The site on this ASCH domain-containing protein from Enterobacterales poses a mixed chemical problem. Exposed stretches of backbone offer hydrogen bonds, aliphatic and aromatic side chains offer surface to bury, and arginines and aspartates lie among them. A binder has to cover the nonpolar parts without leaving polar groups stranded.

The target sequence is: MDSEIALFWLKIVQQHPELEGRIYHAEHFGTPGDLAQQLSELIVSGEKYATCGALDEYWHEGMTIPTAGYLTIVLDGHEKPVAAIETTQISLRRFRDVDAIFAAAEGEGDKSLAYWRQAHQAFFETSQLAIGKTFSEDMWLVCEHFRVLGVAETTTAPI

The starting design, a 72-residue minibinder, is: DDDDSLKVTVTDTELDINFTSPEAPPMLFVEIIGDTAILFAILDDDPDDVLWTIEFNLDTGEVEVEEHDDDN

Predicted starting complex, target first:
């Protein structure tokens, strides 16, 4: 069941006693499998502290947008808890308005805006098609920043 | 009450949505009607108990915020 996630949360609360009793949710970033694994590793390493999604996909998928203070347990590509994060900021901006600072915070590839644009256009082309839409640079993104509260004990080699 | 607040900041390129709450952050539920996105701030999974509504025009970037009364 969810006992592994609950045990992980208890460890987080040991490190952050002020979080006792707080509501949290467990989820993965990106699509299940390899992408979720890769993104979870970037979060654990501290390289990724922002994420984004398409506003109209939130609507079509029935997903909710977190606000500052929201607590998430990050699952890896095998649905194992690997990090706890807290949302710190939510903004909406068009794809074309994503800047180099936000792209670097997403932590992917060489952390450049050019890499971010290429990777996210490819990603959104697929996800937009899945809801009957096409990619547009004018599409609105939900942009989220977060901070890492703690990570699972795996290796001792920080990045 | 005085510790709960919504602040929405609009610039040329982005809309910042910031809730201040001492206990639990609300979740935003999204509905899109034409050129308007409607974001409903809901505190405890009850979509009929909306704290704020943020209406955002996807073409112009204009924003309207409405605080809801529990009496309704």
């Amino acid at each position: 069941m969810d006992s592994e996630i609950a045990l992980f949360w208890l460890k987080i609360v040991q490190q952050h006693p002020e979080l006792e009793g707080r509501i949290y949710h467990a989820e993965h970033f990106g699509t299940p499998g390899d992408l979720a694994q890769q993104l979870s590793e970037l979060i654990v390493s501290g390289e990724k502290y922002a994420t984004c999604g398409a506003l109209d996909e939130y609507w079509h998928e029935g997903m909710t947008i977190p606000t500052a203070g929201y607590l998430t347990i990050v699952l890896d590509g095998h649905e194992k808890p690997v990090a706890a994060i807290e949302t710190t900021q939510i903004s909406l901006r068009r794809f074309r308005d994503v800047d180099a600072i936000f792209a670097a915070a997403e932590g992917e590839g060489d952390k450049s805006l050019a890499y971010w644009r290429q990777a996210h256009q490819a990603f959104f082309e697929t996800s937009q098609l899945a809801i009957g839409k096409t990619f547009s640079e004018d599409m609105w993104l939900v942009c989220e920043h977060f901070r890492v509260l703690g990570v699972a004990e795996t290796t001792t080699a920080p990045i | 009450d005085d510790d709960d607040s919504l602040k929405v900041t609009v610039t040329d390129t982005e809309l910042d949505i910031n809730f201040t709450s001492p206990e639990a952050p609300p979740m935003l539920f999204v509905e899109i009607i034409g050129d308007t996105a409607i974001l409903f701030a809901i505190l405890d999974d009850d979509p009929d108990d909306v704290l704020w509504t943020i209406e955002f025009n996807l073409d112009t970037g204009e924003v309207e915020v409405e605080e809801h009364d529990d009496d309704n």

The binder's second strand pairs with the target backbone at I90 and L92, and its third strand pairs at I65. Binder V30 and I32 meet the target helix carrying L55 and W59, while binder F56 and L58 lie against target W140. All structures and outcomes here are computed predictions, and none is a laboratory measurement. Each round mutates the best design so far and is compared with it.

Round 1 introduces E14V and I32H, and the design ranks worse. Valine at loop position 14 still touches target R93 but cannot form the salt bridge. On the third strand, histidine keeps contact with target W59 and loses L55 and D56. A polar ring may fit this helix less well than isoleucine, although the pair does not separate the two effects.

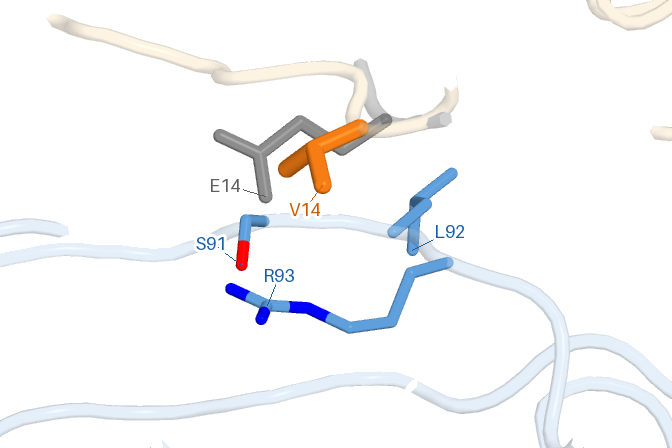
E14V beside target S91, L92 and R93, with the old side chain gray, the new one orange and target residues blue, as in all close-ups. These views use one predicted model apiece and draw its polar contacts as dashes; a bond that most other predictions lack is treated as absent in the text.

In round 2, L15F with E23N is predicted to impair binding. Phenylalanine preserves the second strand's backbone pairing and side-chain contact with target L92, and loop residue N23 gains a backbone hydrogen bond to target R22. These contacts do not account for the decline.

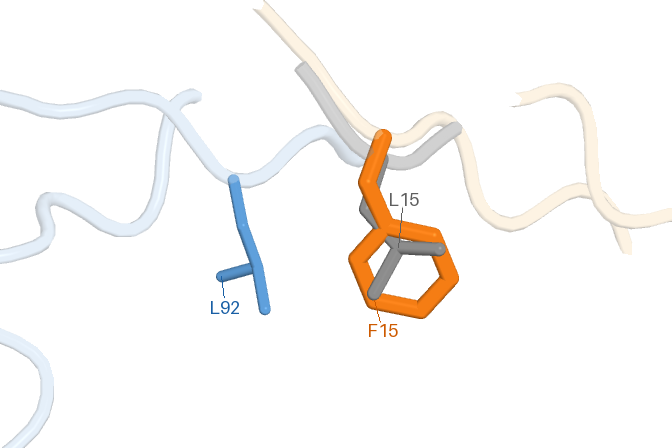
L15F next to target L92.

Round 3 combines L28W and I32V, both on the third strand, and ranks worse. Tryptophan retains leucine's contacts with target I65 and T67, but nearby binder P26 loses its bond to T67, and M27 leaves target P66 and Y70. The bulky ring may displace the strand. The shorter valine, like histidine before it, touches target W59 without reaching L55 or D56.

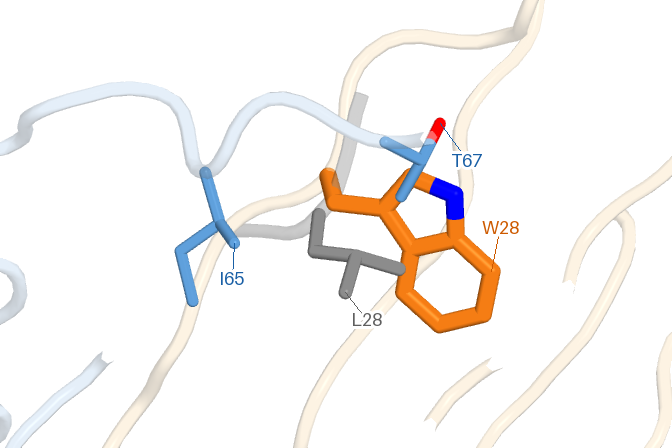
L28W with target I65 and T67.

The mutations of round 4, M27I and F29Q, are predicted to improve binding, and both are carried forward. Isoleucine stays against target T64 and Y70 while giving up P66, and glutamine only grazes T64, where phenylalanine rested. Added contact therefore does not explain the gain. A β-branched residue may steady the third strand, and glutamine may suit a partly exposed position.

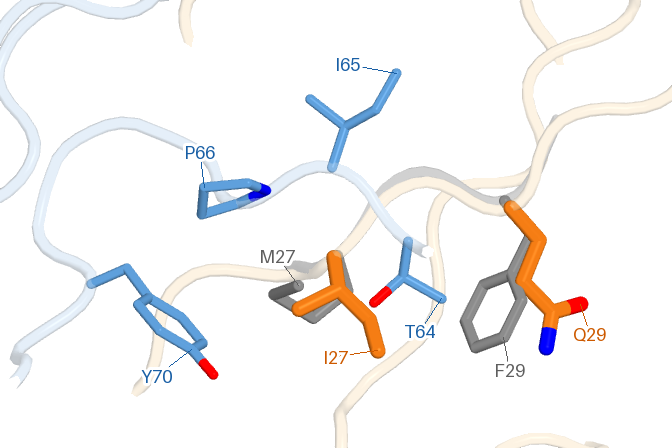
M27I and F29Q near target T64, I65, P66 and Y70.

With A37S and F56W, round 5 ranks far worse. Serine on the fourth strand loses alanine's marginal contact with target L55. On the fifth strand, phenylalanine touches both target L92 and W140, whereas tryptophan touches only W140. Binder L15 also comes away from L92, suggesting that the larger ring disrupts a shared hydrophobic cluster.

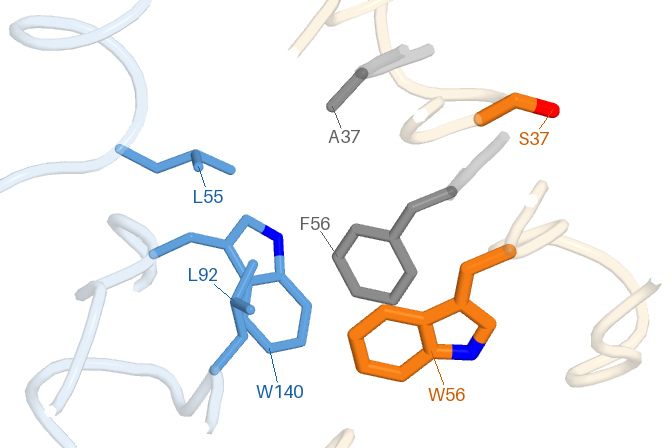
F56W and A37S with target L55, L92 and W140.

Round 6 makes I27S and L28S, which are predicted to impair binding. S27 keeps target Y70 and gains a backbone hydrogen bond to T67, but loses T64. S28 adds a hydrogen bond to the target I65 backbone in place of leucine's nonpolar contacts with I65 and T67. The new polar bonds apparently do not repay the lost burial.

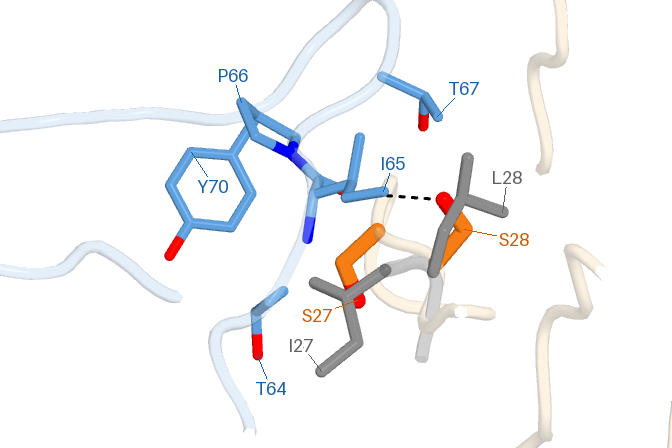
I27S and L28S along target T64 to T67, with Y70.

E31K and D59P leave the ranking about the same in round 7, so neither is kept. Position 31, on the third strand, only brushes target W59 with either charge. Binder loop position 59 bonds to target R94 through its backbone, and proline preserves that bond.

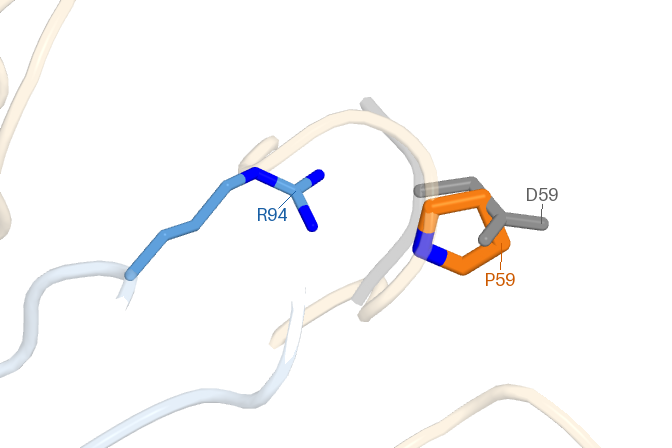
D59P beside target R94.

Round 8 tests E14K and E31A, with little change in predicted binding. Lysine still lies against target R93, although a like charge replaces the salt bridge, and alanine remains at the fringe of target W59. The salt bridge thus appears dispensable, perhaps because water screens it, which makes I32H the likelier cause of the decline in round 1.

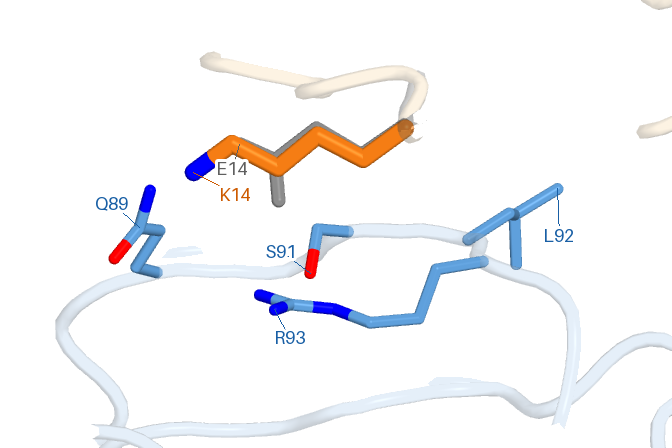
E14K near target Q89, S91, L92 and R93.

In round 9, T13I and F56N rank far worse. Loop position 13 loses target D97, and the small, polar asparagine holds neither target L92 nor W140. The binder shifts, breaking the pairing of its L15 with target L92 and forming a new one between its T9 and target I90. Taken with round 5, this suggests that F56 anchors the pose, though T13I may contribute.

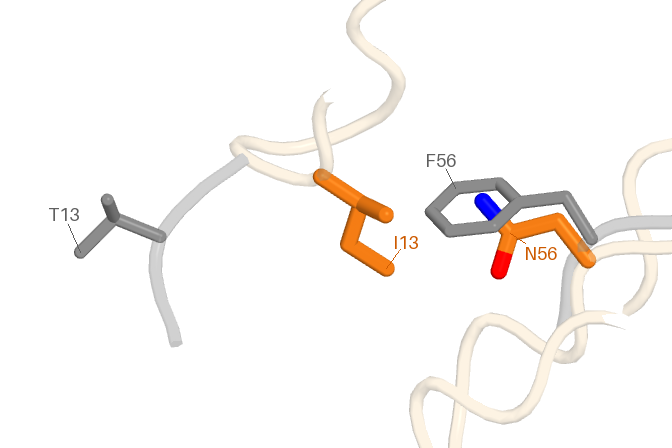
T13I and F56N, with the old binder laid onto the new pose and no target residue near enough to be drawn.

Round 10 pairs V30I with E31D and ranks about level. Isoleucine meets the same target residues as valine, namely L55, Y58, W59 and I65, while aspartate hardly reaches W59. This hydrophobic patch seems to accept an extra carbon without rewarding it.

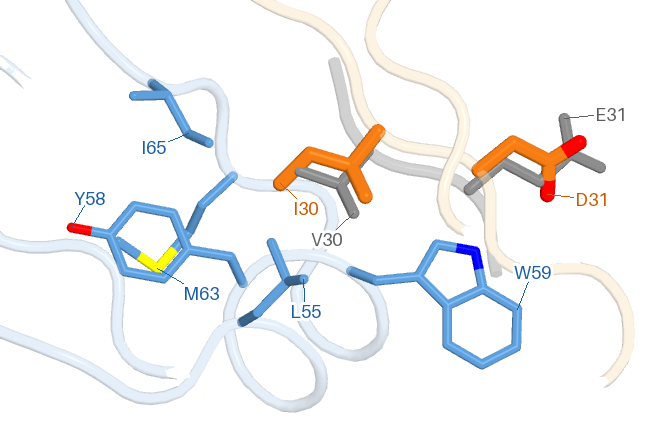
V30I and E31D with target L55, Y58, W59, M63 and I65.

P25L and L28Y, in round 11, are predicted to impair binding. In the loop before the third strand, leucine keeps target G69 but loses proline's contact with Y70. Tyrosine retains the contacts with target I65 and T67, as tryptophan did. Either the lost Y70 contact or a poorly fitting ring could be responsible.

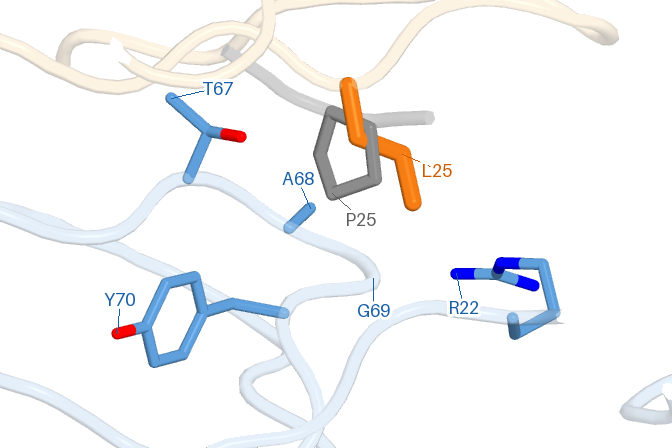
P25L near target R22 and T67 to Y70.

Round 12 brings E14S and E31D, and predicted binding is essentially unchanged. Serine touches target R93 without a salt bridge, and aspartate now forms a hydrogen bond to target W59. Neither interaction appears to matter much, consistent with round 8.

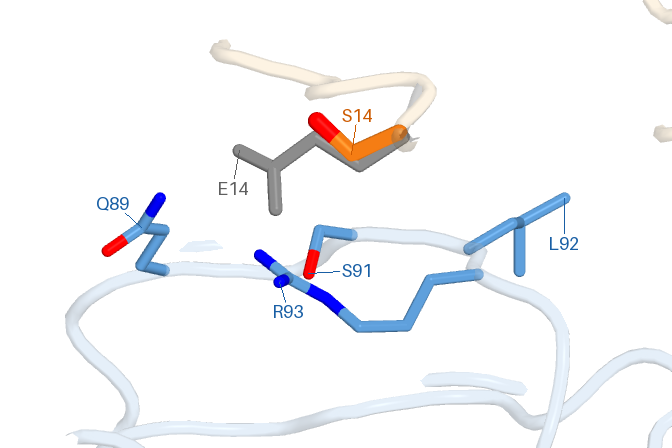
E14S near target Q89, S91, L92 and R93.

For round 13, E31K and D59F give about the same ranking. Lysine now rests against target W59, and phenylalanine maintains the backbone hydrogen bond to target R94. The ring finds no additional partner, so the added hydrophobic surface probably goes unused.

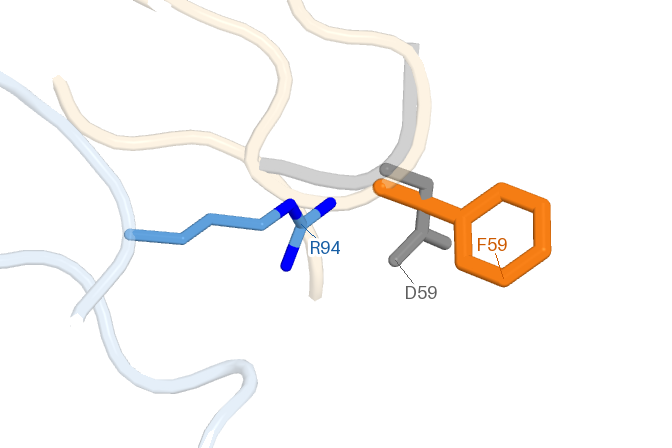
D59F beside target R94.

The design ranks worse in round 14, with P26L and L28Y. Unlike proline, leucine has a backbone NH, and position 26 gains a backbone-to-backbone hydrogen bond with target T67. Tyrosine again keeps target I65 and T67, but binder F19 loses T67. Every design with an aromatic residue at 28 has ranked worse, which hints at crowding, although each carries a second mutation.

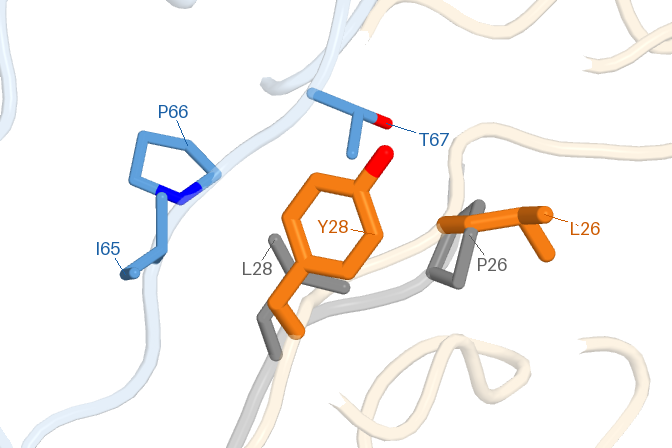
L28Y and P26L with target I65, P66 and T67.

Round 15 introduces P26G and D44E, which rank better and are both carried forward. Glycine gains the same backbone pairing with target T67 as leucine did, this time with L28 in place. In a binder loop, the longer glutamate keeps the hydrogen bond to target H25 and also lies against I23, H25 and Y70. Either mutation could supply the gain.

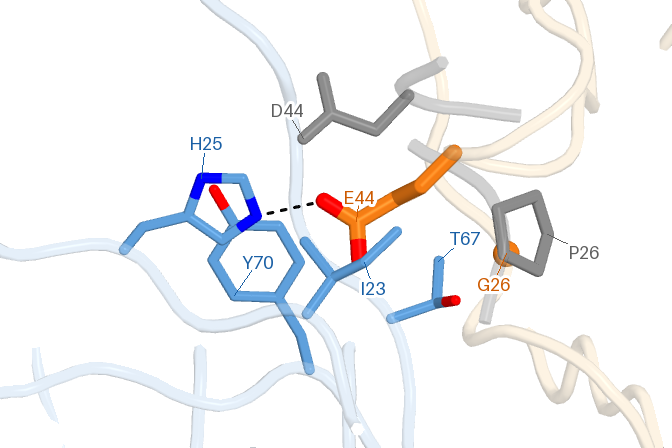
D44E and P26G with target I23, H25, T67 and Y70.

In round 16, I17W with Q29E is predicted to impair binding severely. Tryptophan presses against target I90 and L92, but the backbone hydrogen bond from position 17 to I90 disappears. Glutamate, like glutamine, scarcely meets target T64. The likeliest reading is that the large ring pries the second strand off its partner, though the added charge is not tested alone.

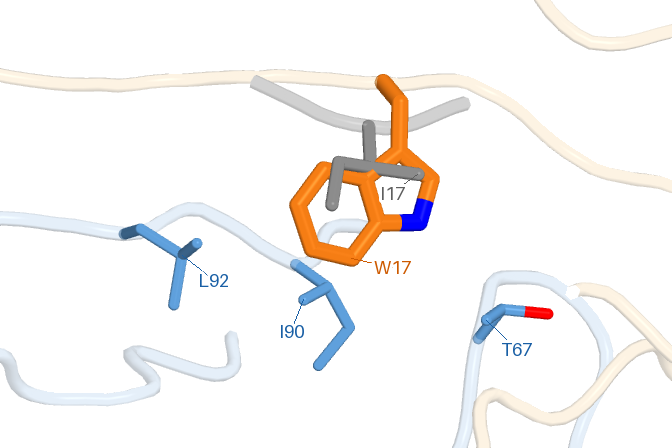
I17W with target T67, I90 and L92.

D16S and D59E make little difference to the ranking in round 17. Aspartate on the second strand only skims target Q89, I90 and S91, and serine skims just I90 and S91. Glutamate at 59 keeps the backbone bond to target R94, as have the other residues tried there.

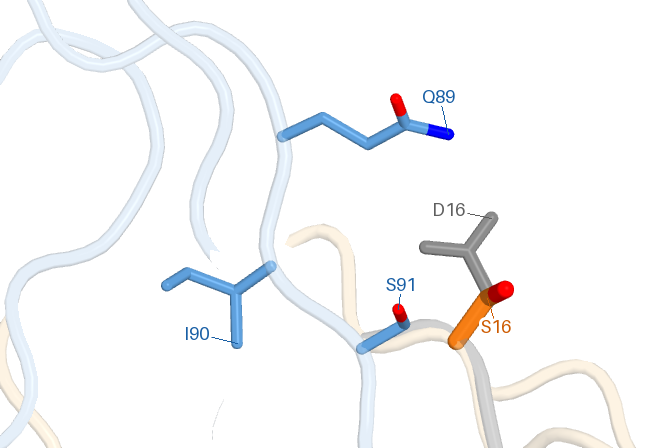
D16S beside target Q89, I90 and S91.

Round 18 makes D4E and the reversion E44D, and ranks about the same, so E44 stays. Position 4, near the binder's N-terminus, has no stable target contact in either form. Aspartate at 44 retains the hydrogen bond to target H25 but gives up the packing around it. That packing seems to count for little, pointing to P26G as the main source of the gain in round 15.

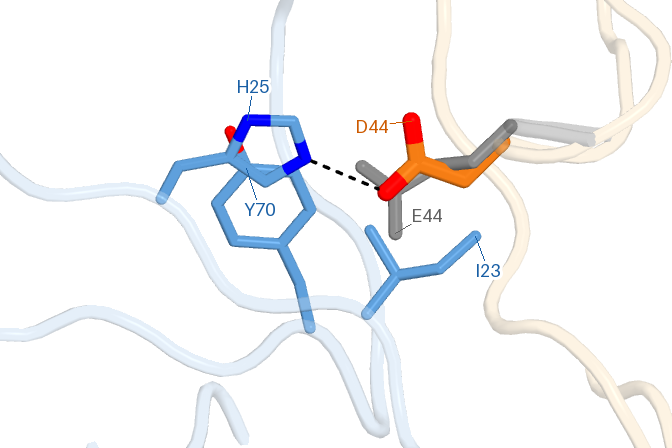
E44D with target I23, H25 and Y70.

In round 19, P25N and G61L are predicted to improve binding, and both are kept. Asparagine gives up target G69 but, unlike leucine, stays against Y70, and it forms hydrogen bonds to target R22 and the I23 backbone. On the sixth strand, leucine reaches target W140, which glycine did not. Binder F19 and E23 gain backbone bonds to target T67 and R22, respectively, while D59 loses its bond to R94 and E44 leaves I23 and Y70. Both the polar network and the added cover on W140 plausibly help.

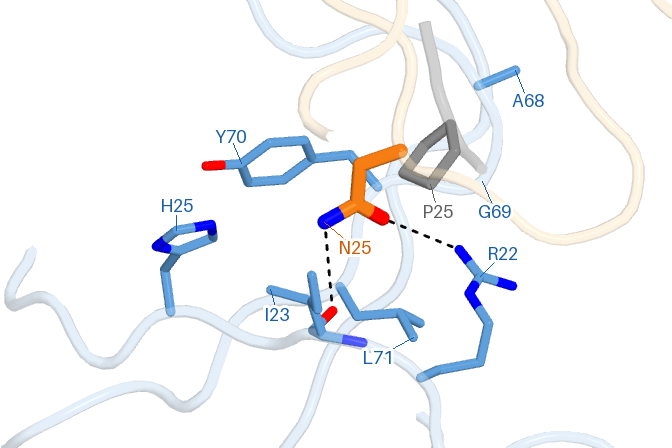
P25N with target R22, I23, H25 and A68 to L71.

The best design overall is that of round 19, which carries P25N, P26G, M27I, F29Q, D44E and G61L. It ranks far better than the start, and its interface is predicted with confidence.

The final sequence is: DDDDSLKVTVTDTELDINFTSPEANGILQVEIIGDTAILFAILEDDPDDVLWTIEFNLDTLEVEVEEHDDDN

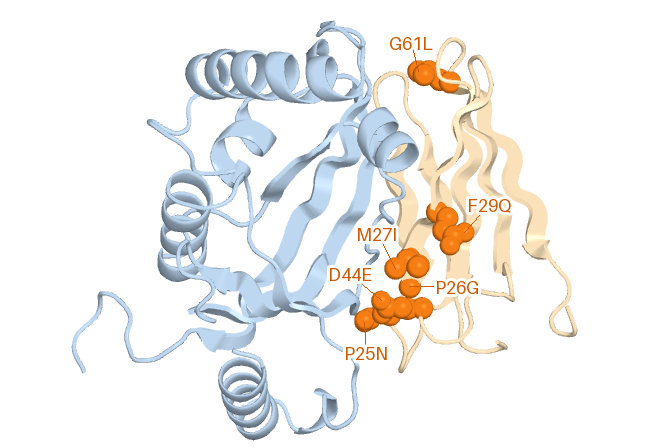
The final complex, with the target pale blue, the binder pale orange and the side chains that differ from the start as orange spheres.

The predictions favor a binder that pairs backbone with backbone, through positions 15 and 17 at target L92 and I90, and through 26 and 28 at target T67 and I65. Position 26 does well as glycine, which frees an NH for that pairing. Medium-sized aliphatic residues suit the binder at L15, I17, I27, L28 and I32, with valine or isoleucine at 30. Phenylalanine at 56 spans target L92 and W140, and binder L58 and L61 add cover on W140. At the polar edge, the favored design places asparagine at 25 near target R22 and I23, and either acidic residue at 44 against target H25.

Because the mutations come in pairs, these assignments remain inferences. The predictions argue against aromatic rings at binder positions 15, 17 and 28, serines at 27 and 28, a shorter or more polar residue at 32, and either tryptophan or asparagine at 56. Binder positions 14, 16, 31 and 59 tolerate varied side chains, so predicted binding appears to depend more on backbone pairing and well-fitted hydrophobic residues than on peripheral charge.